# Designing a minibinder against cytochrome c oxidase assembly factor 6

Cytochrome c oxidase assembly factor 6 helps build the last enzyme of the mitochondrial respiratory chain. The target here came from Chloropicon and may represent one domain of the protein.

Target sequence: MTVEEVKQFARRKGRRACHDARDAFYKCLEDSGVPDWRRGDAVPRSCAKSRKAYESECPASWVVHFDQTYAHNKAVAQFLQEKVQQGGRRTS

The starting design was a 75-residue minibinder: NEFLKILKKLKKKLSPEQLEEIIKEMVETAESLSPFAMDEFFDKQEKKLPEEADKLVIEMFLIVLKEAMKRRANQ

Folding the sequences together gives this model.
């Protein structure tokens, strides 16, 4: 992480472009039926363009962080849904 | 020098209470070197400040960040 990367990200225009490109890529994953995609997995062919744009608009440090957060949030949501379905029928 | 110039401009745009809070958050965020904290800080200021004040806060943040990185490197 460098001051120049942070400067790019801090700029209102640059940060918004990064967030928009990130969100477009994640939406593409969801629309393509790969909601449990993780950093390191093959990027679906239909999302290659949006992935490239995302990596171009965002500093590398933030791409890593966002991908890890995406995978973590999906895993937590799935775990909670499974536990609510199981636990909602139990009395303790 | 440049920090003091920016501070003077911010004092004209923000209350003392707002400025004290922003500086505290800015220093904590810069010293953390955390991409997550920086994203939250920038989004928070963008939502609550006019564009001109937000730009000044960002310029001040980069000065503080440069110093925080320098201090970390000297450890």
């Amino acid at each position: 992480m460098t001051v120049e990367e942070v400067k790019q990200f801090a700029r209102r225009k640059g940060r918004r472009a990064c967030h928009d490109a990130r969100d477009a890529f994640y939406k593409c994953l969801e629309d393509s039926g790969v909601p449990d995609w993780r950093r390191g997995d093959a990027v679906p062919r239909s999302c290659a363009k949006s992935r490239k744009a995302y990596e171009s608009e965002c500093p590398a440090s933030w791409v890593v962080h966002f991908d890890q957060t995406y995978a973590h949030n999906k895993a937590v949501a799935q775990f909670l849904q499974e536990k609510v379905q199981q636990g909602g029928r139990r009395t303790s | 020098n440049e920090f003091l110039k920016i501070l003077k401009k911010l004092k004209k745009k923000l209350s003392p209470e707002q400025l004290e809070e922003i500086i505290k958050e800015m220093v904590e965020t810069a010293e953390s070197l955390s991409p997550f904290a920086m994203d939250e800080f920038f989004d928070k200021q963008e939502k609550k400040l006019p564009e001109e004040a937000d730009k000044l806060v960002i310029e001040m943040f980069l000065i503080v960040l440069k110093e925080a990185m320098k201090r970390r490197a000297n450890q």

The site was largely helical. It included a nonpolar stretch of the target (Met1, Val3, Val6, Phe9 and Ala10), a basic cluster (Arg12, Arg15 and Arg16), and a ring-rich patch (His19, Trp62, His65 and Phe66). The binder met these mainly with its third and fourth helices.

All structures and effects on binding described here were computed, not measured. Each candidate was compared with the parent sequence, meaning the best design up to that point.

## The arginine cluster

The first candidate carried Glu46→Asp in the binder's third helix, where the glutamate lay against target Arg12 and formed salt bridges with all three arginines. Predicted binding was unchanged. Aspartate kept those contacts and added a backbone hydrogen bond to Arg12, so the long, flexible arginines could apparently accommodate a shorter acid.

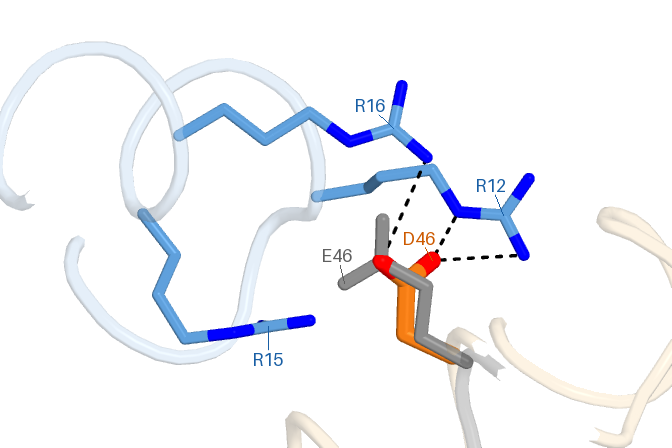
Glu46→Asp beside target Arg12, Arg15 and Arg16, with the old side chain gray, the new one orange and target residues blue. Only one of the repeated predictions is pictured each time, with dashes for its possible hydrogen bonds; the text counts only contacts that most of the models share.

Asp54→Glu lengthened a fourth-helix residue that was salt-bridged to target Arg12. The mutation was predicted to be harmless, though it offered no gain. The bridge survived, while binder Lys66 lost its contact with target Val3. Charge probably mattered more than exact length here, and the parent sequence was retained.

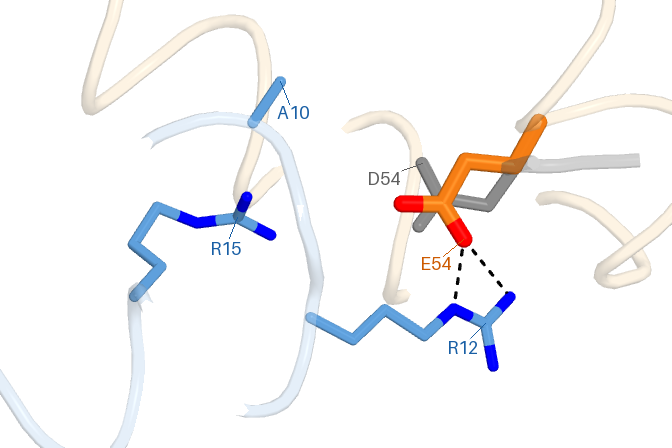
Asp54→Glu with target Ala10, Arg12 and Arg15.

## The nonpolar stretch and its border

Binder Phe42, in the third helix, rested against target Val6, Phe9, Ala10 and Arg15. Phe42→Leu was predicted to weaken binding. The complex could not be modelled reliably, but a smaller side chain would plausibly leave part of this broad surface uncovered.

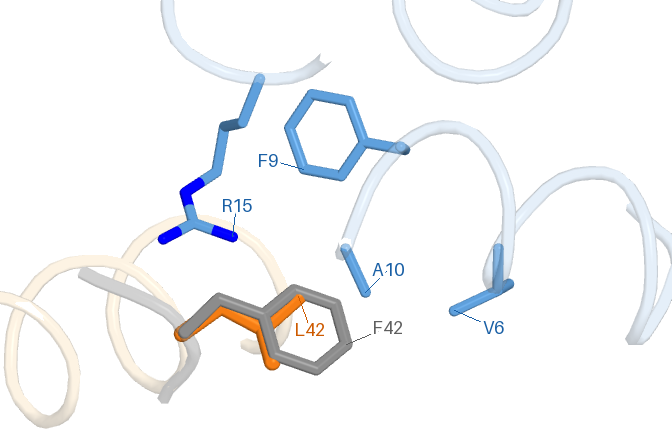
Phe42→Leu with target Val6, Phe9, Ala10 and Arg15.

Phe42→Ile replaced the same ring, with its four target neighbors, by a β-branched side chain. Predicted binding was greatly reduced, and the binder's placement was again uncertain. Isoleucine also lacks the flat aromatic face, and its branching near the backbone may have suited the helix less well than leucine.

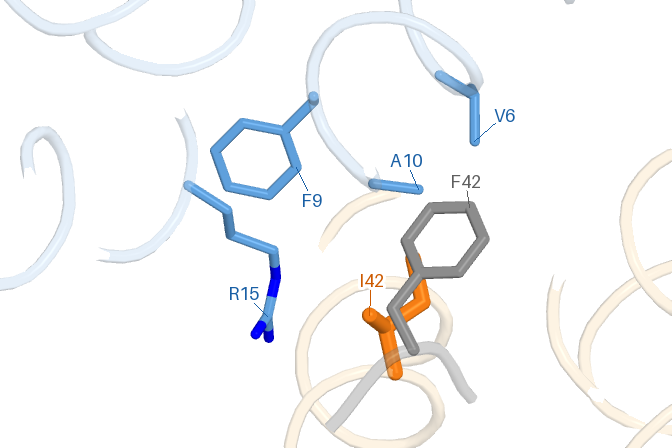
Phe42→Ile with target Val6, Phe9, Ala10 and Arg15.

In the binder's fourth helix, Leu62→Met altered a residue touching target Val6 and Lys7. The predicted effect was neutral, so leucine stayed. Methionine reached the same two residues, suggesting that either flexible, nonpolar side chain could serve.

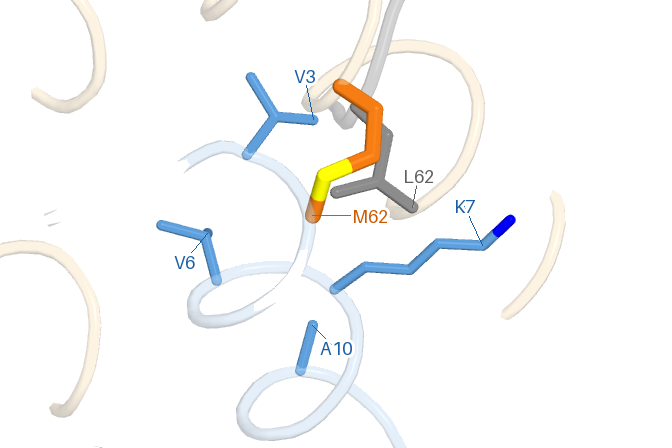
Leu62→Met with target Val3, Val6, Lys7 and Ala10.

## Polar contacts from the third helix

Binder Asp39 lay against target Phe9 and Phe66 and hydrogen-bonded to His19. With Asp39→Glu, predicted binding stayed about level. Glutamate preserved all three contacts, while binder Pro35 took over from Leu33 in touching target Met1. The extra methylene seemed to fit in this setting, but it was not adopted.

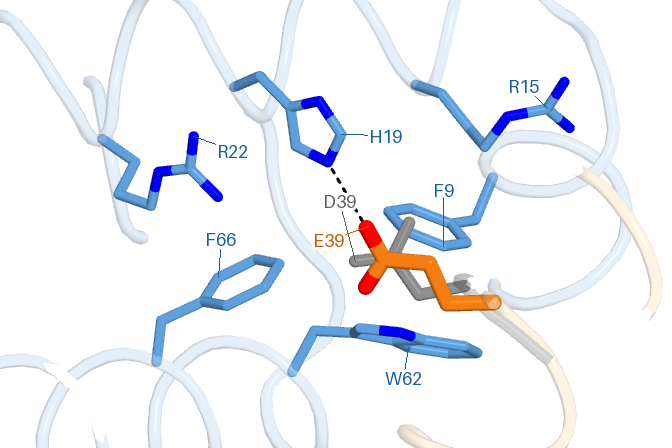
Asp39→Glu with target Phe9, Arg15, His19, Arg22, Trp62 and Phe66.

Glu46→Gln removed the charge from the binder residue that bridged target Arg12, Arg15 and Arg16. This was expected to hurt binding. Glutamine still leaned on Arg12 and hydrogen-bonded to Arg15, but the salt bridges were gone. Since aspartate had been tolerated and glutamine is nearly the shape of glutamate, the lost charge was the likely cause.

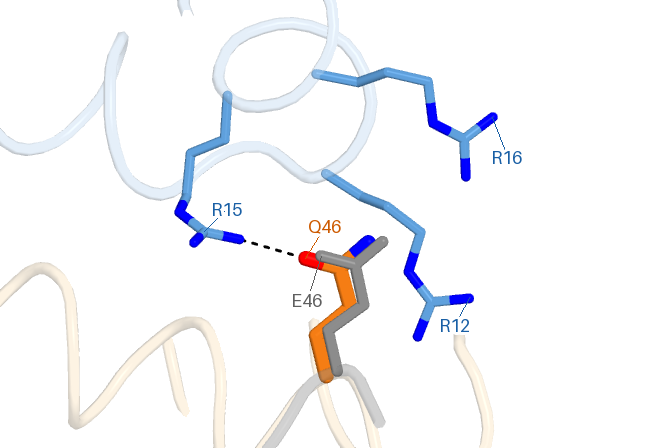
Glu46→Gln with target Arg12, Arg15 and Arg16.

## Around target Val6

Phe61→Pro changed a residue in the binder's fourth helix that contacted target Val6. The predicted effect was strongly negative, and no dependable binding geometry emerged. Proline lacks the amide hydrogen that a helix needs, so the loss could have reflected a distorted helix as much as a missing ring.

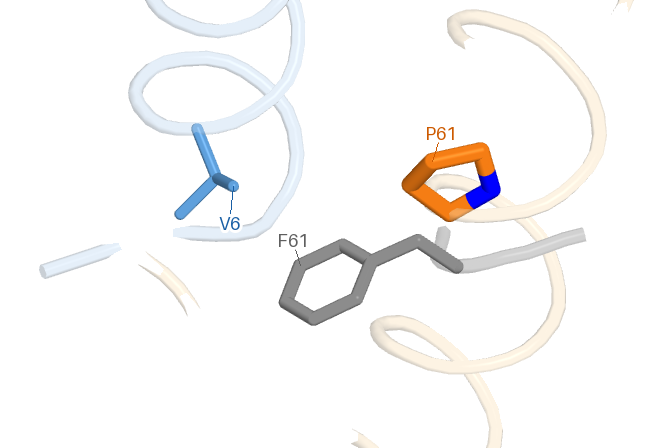
Phe61→Pro, overlaid on the parent's pose, with target Val6.

The next candidate, Phe42→Tyr, added a hydroxyl to the binder ring seated among target Val6, Phe9, Ala10 and Arg15. It was predicted to weaken binding severely. With the structure uncertain, one could only infer that the hydroxyl was crowded or buried without a partner. Together with leucine and isoleucine, it suggested a close fit to phenylalanine itself.

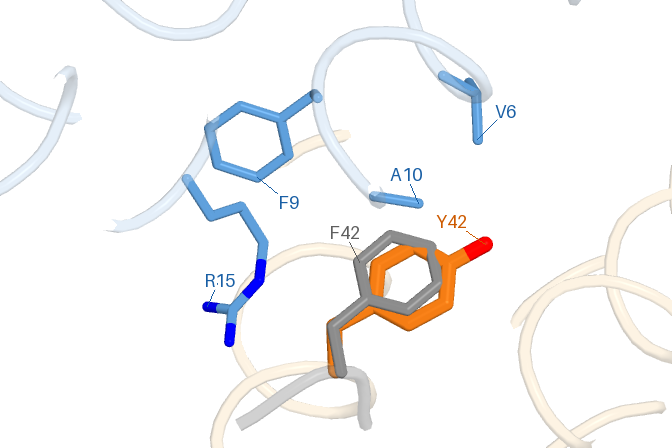
Phe42→Tyr with target Val6, Phe9, Ala10 and Arg15.

Binder Leu65, one helical turn beyond Phe61, also touched target Val6. Leu65→Glu was predicted to be very harmful. No trustworthy arrangement of the two chains was found, perhaps because a carboxylate pressed against valine would lose water without gaining a partner.

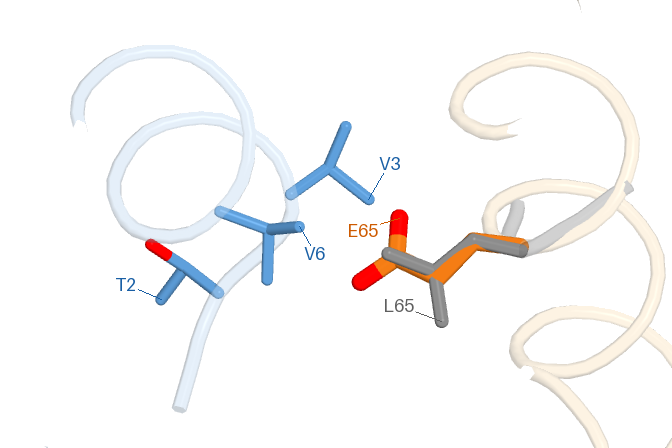
Leu65→Glu, overlaid on the parent's pose, with target Thr2, Val3 and Val6.

## The connecting loop and its flanking helices

Pro50→Phe placed a large ring in the loop between the binder's third and fourth helices, where proline only grazed target Arg12. Predicted binding fell sharply, and the pose became uncertain. So slight a contact did not explain the loss. Proline may instead have shaped the turn that positioned both helices.

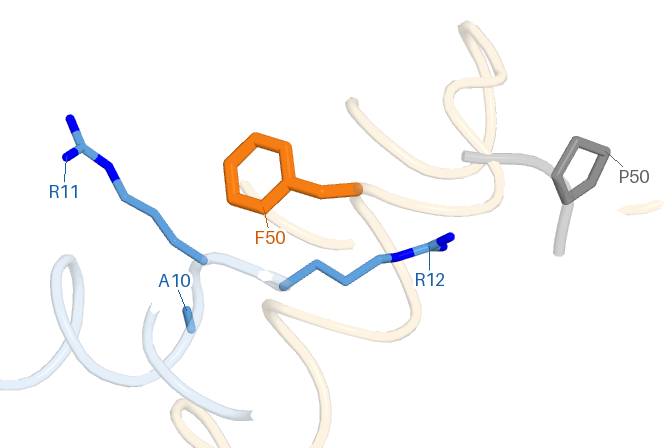
Pro50→Phe, overlaid on the parent's pose, with target Ala10, Arg11 and Arg12.

Asp39→Ile put a nonpolar residue where the binder had touched target Phe9 and Phe66 and hydrogen-bonded to His19. The mutation was expected to hurt considerably, and it left no reliable model of the interface. Despite the aromatic neighbors, the position probably needed a polar partner for His19, which both acids had supplied.

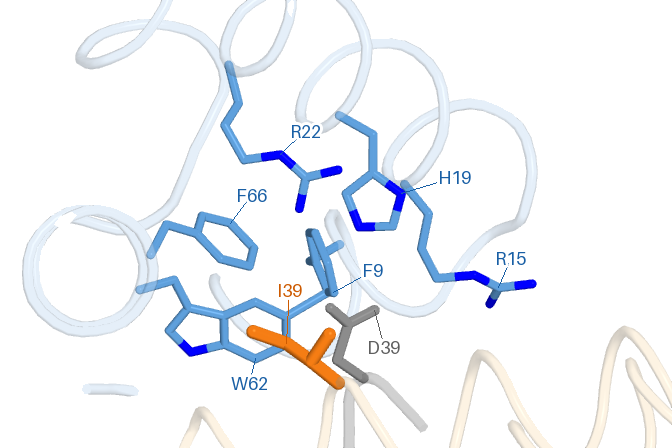
Asp39→Ile with target Phe9, Arg15, His19, Arg22, Trp62 and Phe66.

Leu65→Lys introduced a positive charge at the binder's contact with target Val6. Predicted binding was much reduced, with no well-defined complex. Because both charges fared badly here, the loss of nonpolar packing was a likelier explanation than the sign of the charge.

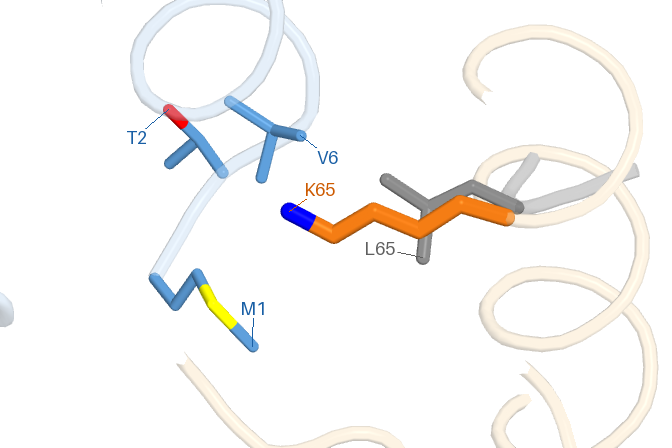
Leu65→Lys, overlaid on the parent's pose, with target Met1, Thr2 and Val6.

## Beside target Arg15

Asp43→Ser removed a salt bridge between the binder's third helix and target Arg15. Predicted binding was improved, and this candidate became the parent sequence. Serine only brushed Arg15 and His19. Elsewhere, binder Glu46 and Leu49 gained backbone hydrogen bonds with target Arg12, and Pro35 replaced Leu33 against target Met1. The smaller, neutral residue may have let the helix and loop settle more favorably, although the contacts did not establish the cause.

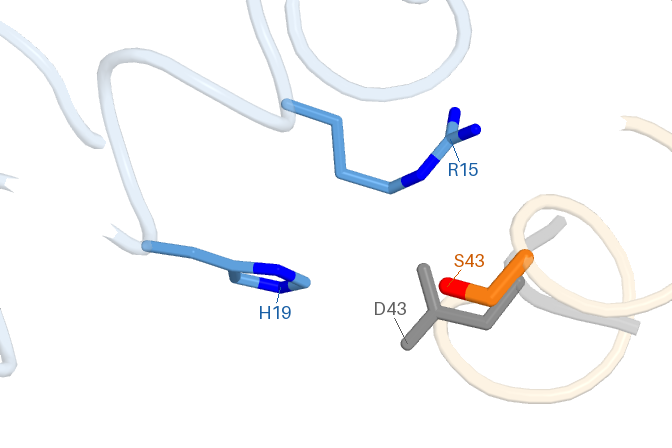
Asp43→Ser with target Arg15 and His19.

In the new parent sequence, binder Glu46 lay against target Arg12, shared a backbone hydrogen bond with it and formed a salt bridge with Arg15. Glu46→Val was predicted to be highly harmful. The binder could no longer be placed with confidence. Valine offers neither charge nor side-chain hydrogen bonds and is a poor helix former, which could explain a larger loss than with glutamine.

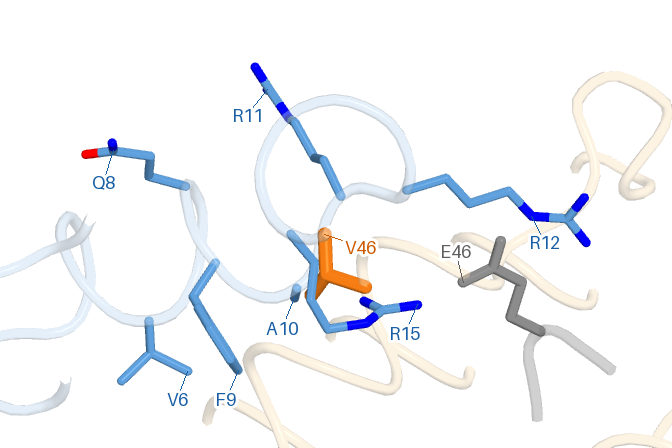
Glu46→Val, overlaid on the parent's pose, with target Phe9, Ala10, Arg12, Arg15 and their neighbors.

## The patch around target Trp62

Binder Pro35, near the start of the third helix, touched target Met1, Trp62 and His65 and made a backbone hydrogen bond with Trp62. Pro35→His was predicted to strengthen binding and was carried forward alongside Ser43. Histidine kept all three neighbors and also reached target Ser61, forming a hydrogen bond with it. The backbone bond to Trp62 disappeared, as did the contact between binder Phe36 and target His65. A ring able both to pack and to hydrogen-bond apparently outweighed those losses.

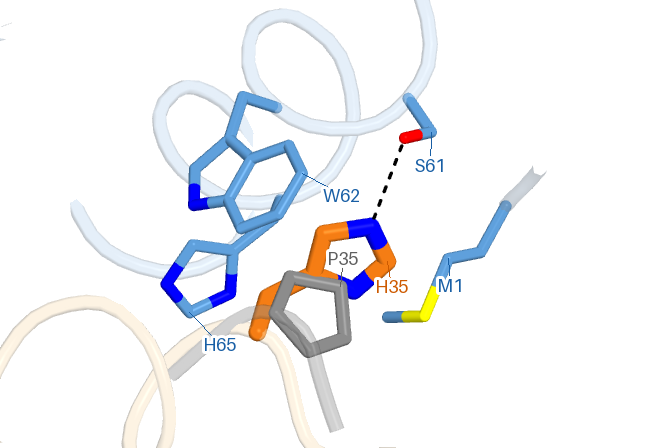
Pro35→His with target Met1, Ser61, Trp62 and His65.

Asp39→Glu was then made in the parent sequence containing His35 and Ser43, where the aspartate touched target Phe9 and hydrogen-bonded to His19. This time the predicted effect was negative, and aspartate was kept. Glutamate retained both contacts, reached target Phe66 and hydrogen-bonded to Trp62, but binder Phe42 lost a backbone hydrogen bond with target Arg15. The longer side chain may have nudged the helix out of place. A mutation that was neutral in one background thus proved unfavorable in another, despite making more contacts of its own.

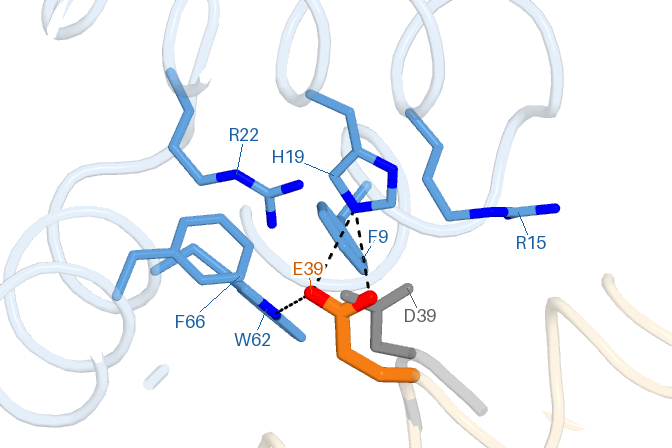
Asp39→Glu in the His35 and Ser43 background, with target Phe9, Arg15, His19, Arg22, Trp62 and Phe66.

## What the target favored

The best design overall carried Pro35→His + Asp43→Ser. Its interface was modelled with confidence, and its predicted binding was far better than that of the starting design.

Final sequence: NEFLKILKKLKKKLSPEQLEEIIKEMVETAESLSHFAMDEFFSKQEKKLPEEADKLVIEMFLIVLKEAMKRRANQ

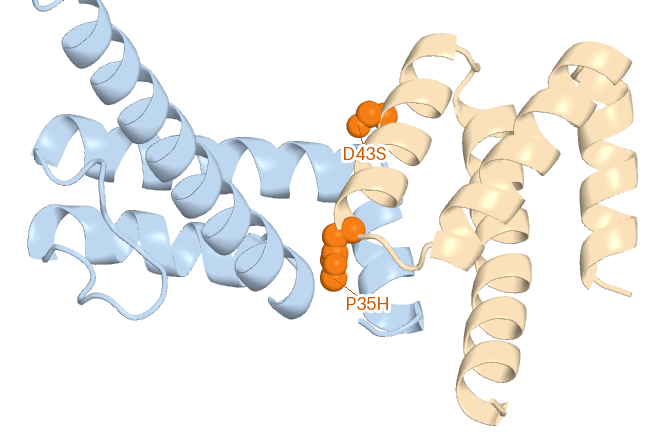
The final complex, with the target pale blue, the binder pale orange and the side chains changed from the start as orange spheres.

The predictions favored a nonpolar face against target Val6 and its neighbors. Binder position 42 called for phenylalanine, position 65 preferred leucine to either charge, and position 62 accepted leucine or methionine. Phe61 belonged to the same face, as did Met38, Ile58 and Met69, although those three were never varied.

Against the target's arginines, the predictions favored an acid at binder position 46, accepted either acid at 54, and preferred the small, neutral serine at 43, so not every available salt bridge was worth keeping. Toward the ring-rich patch, they favored aspartate at binder position 39, facing target His19, and histidine at 35, reaching target Ser61 and Trp62.

The changes to avoid, on these predictions, were replacing binder Phe42 even with close relatives, charging position 65, neutralizing position 46, making position 39 nonpolar, putting proline into the fourth helix, and exchanging the loop's Pro50 for a bulky ring.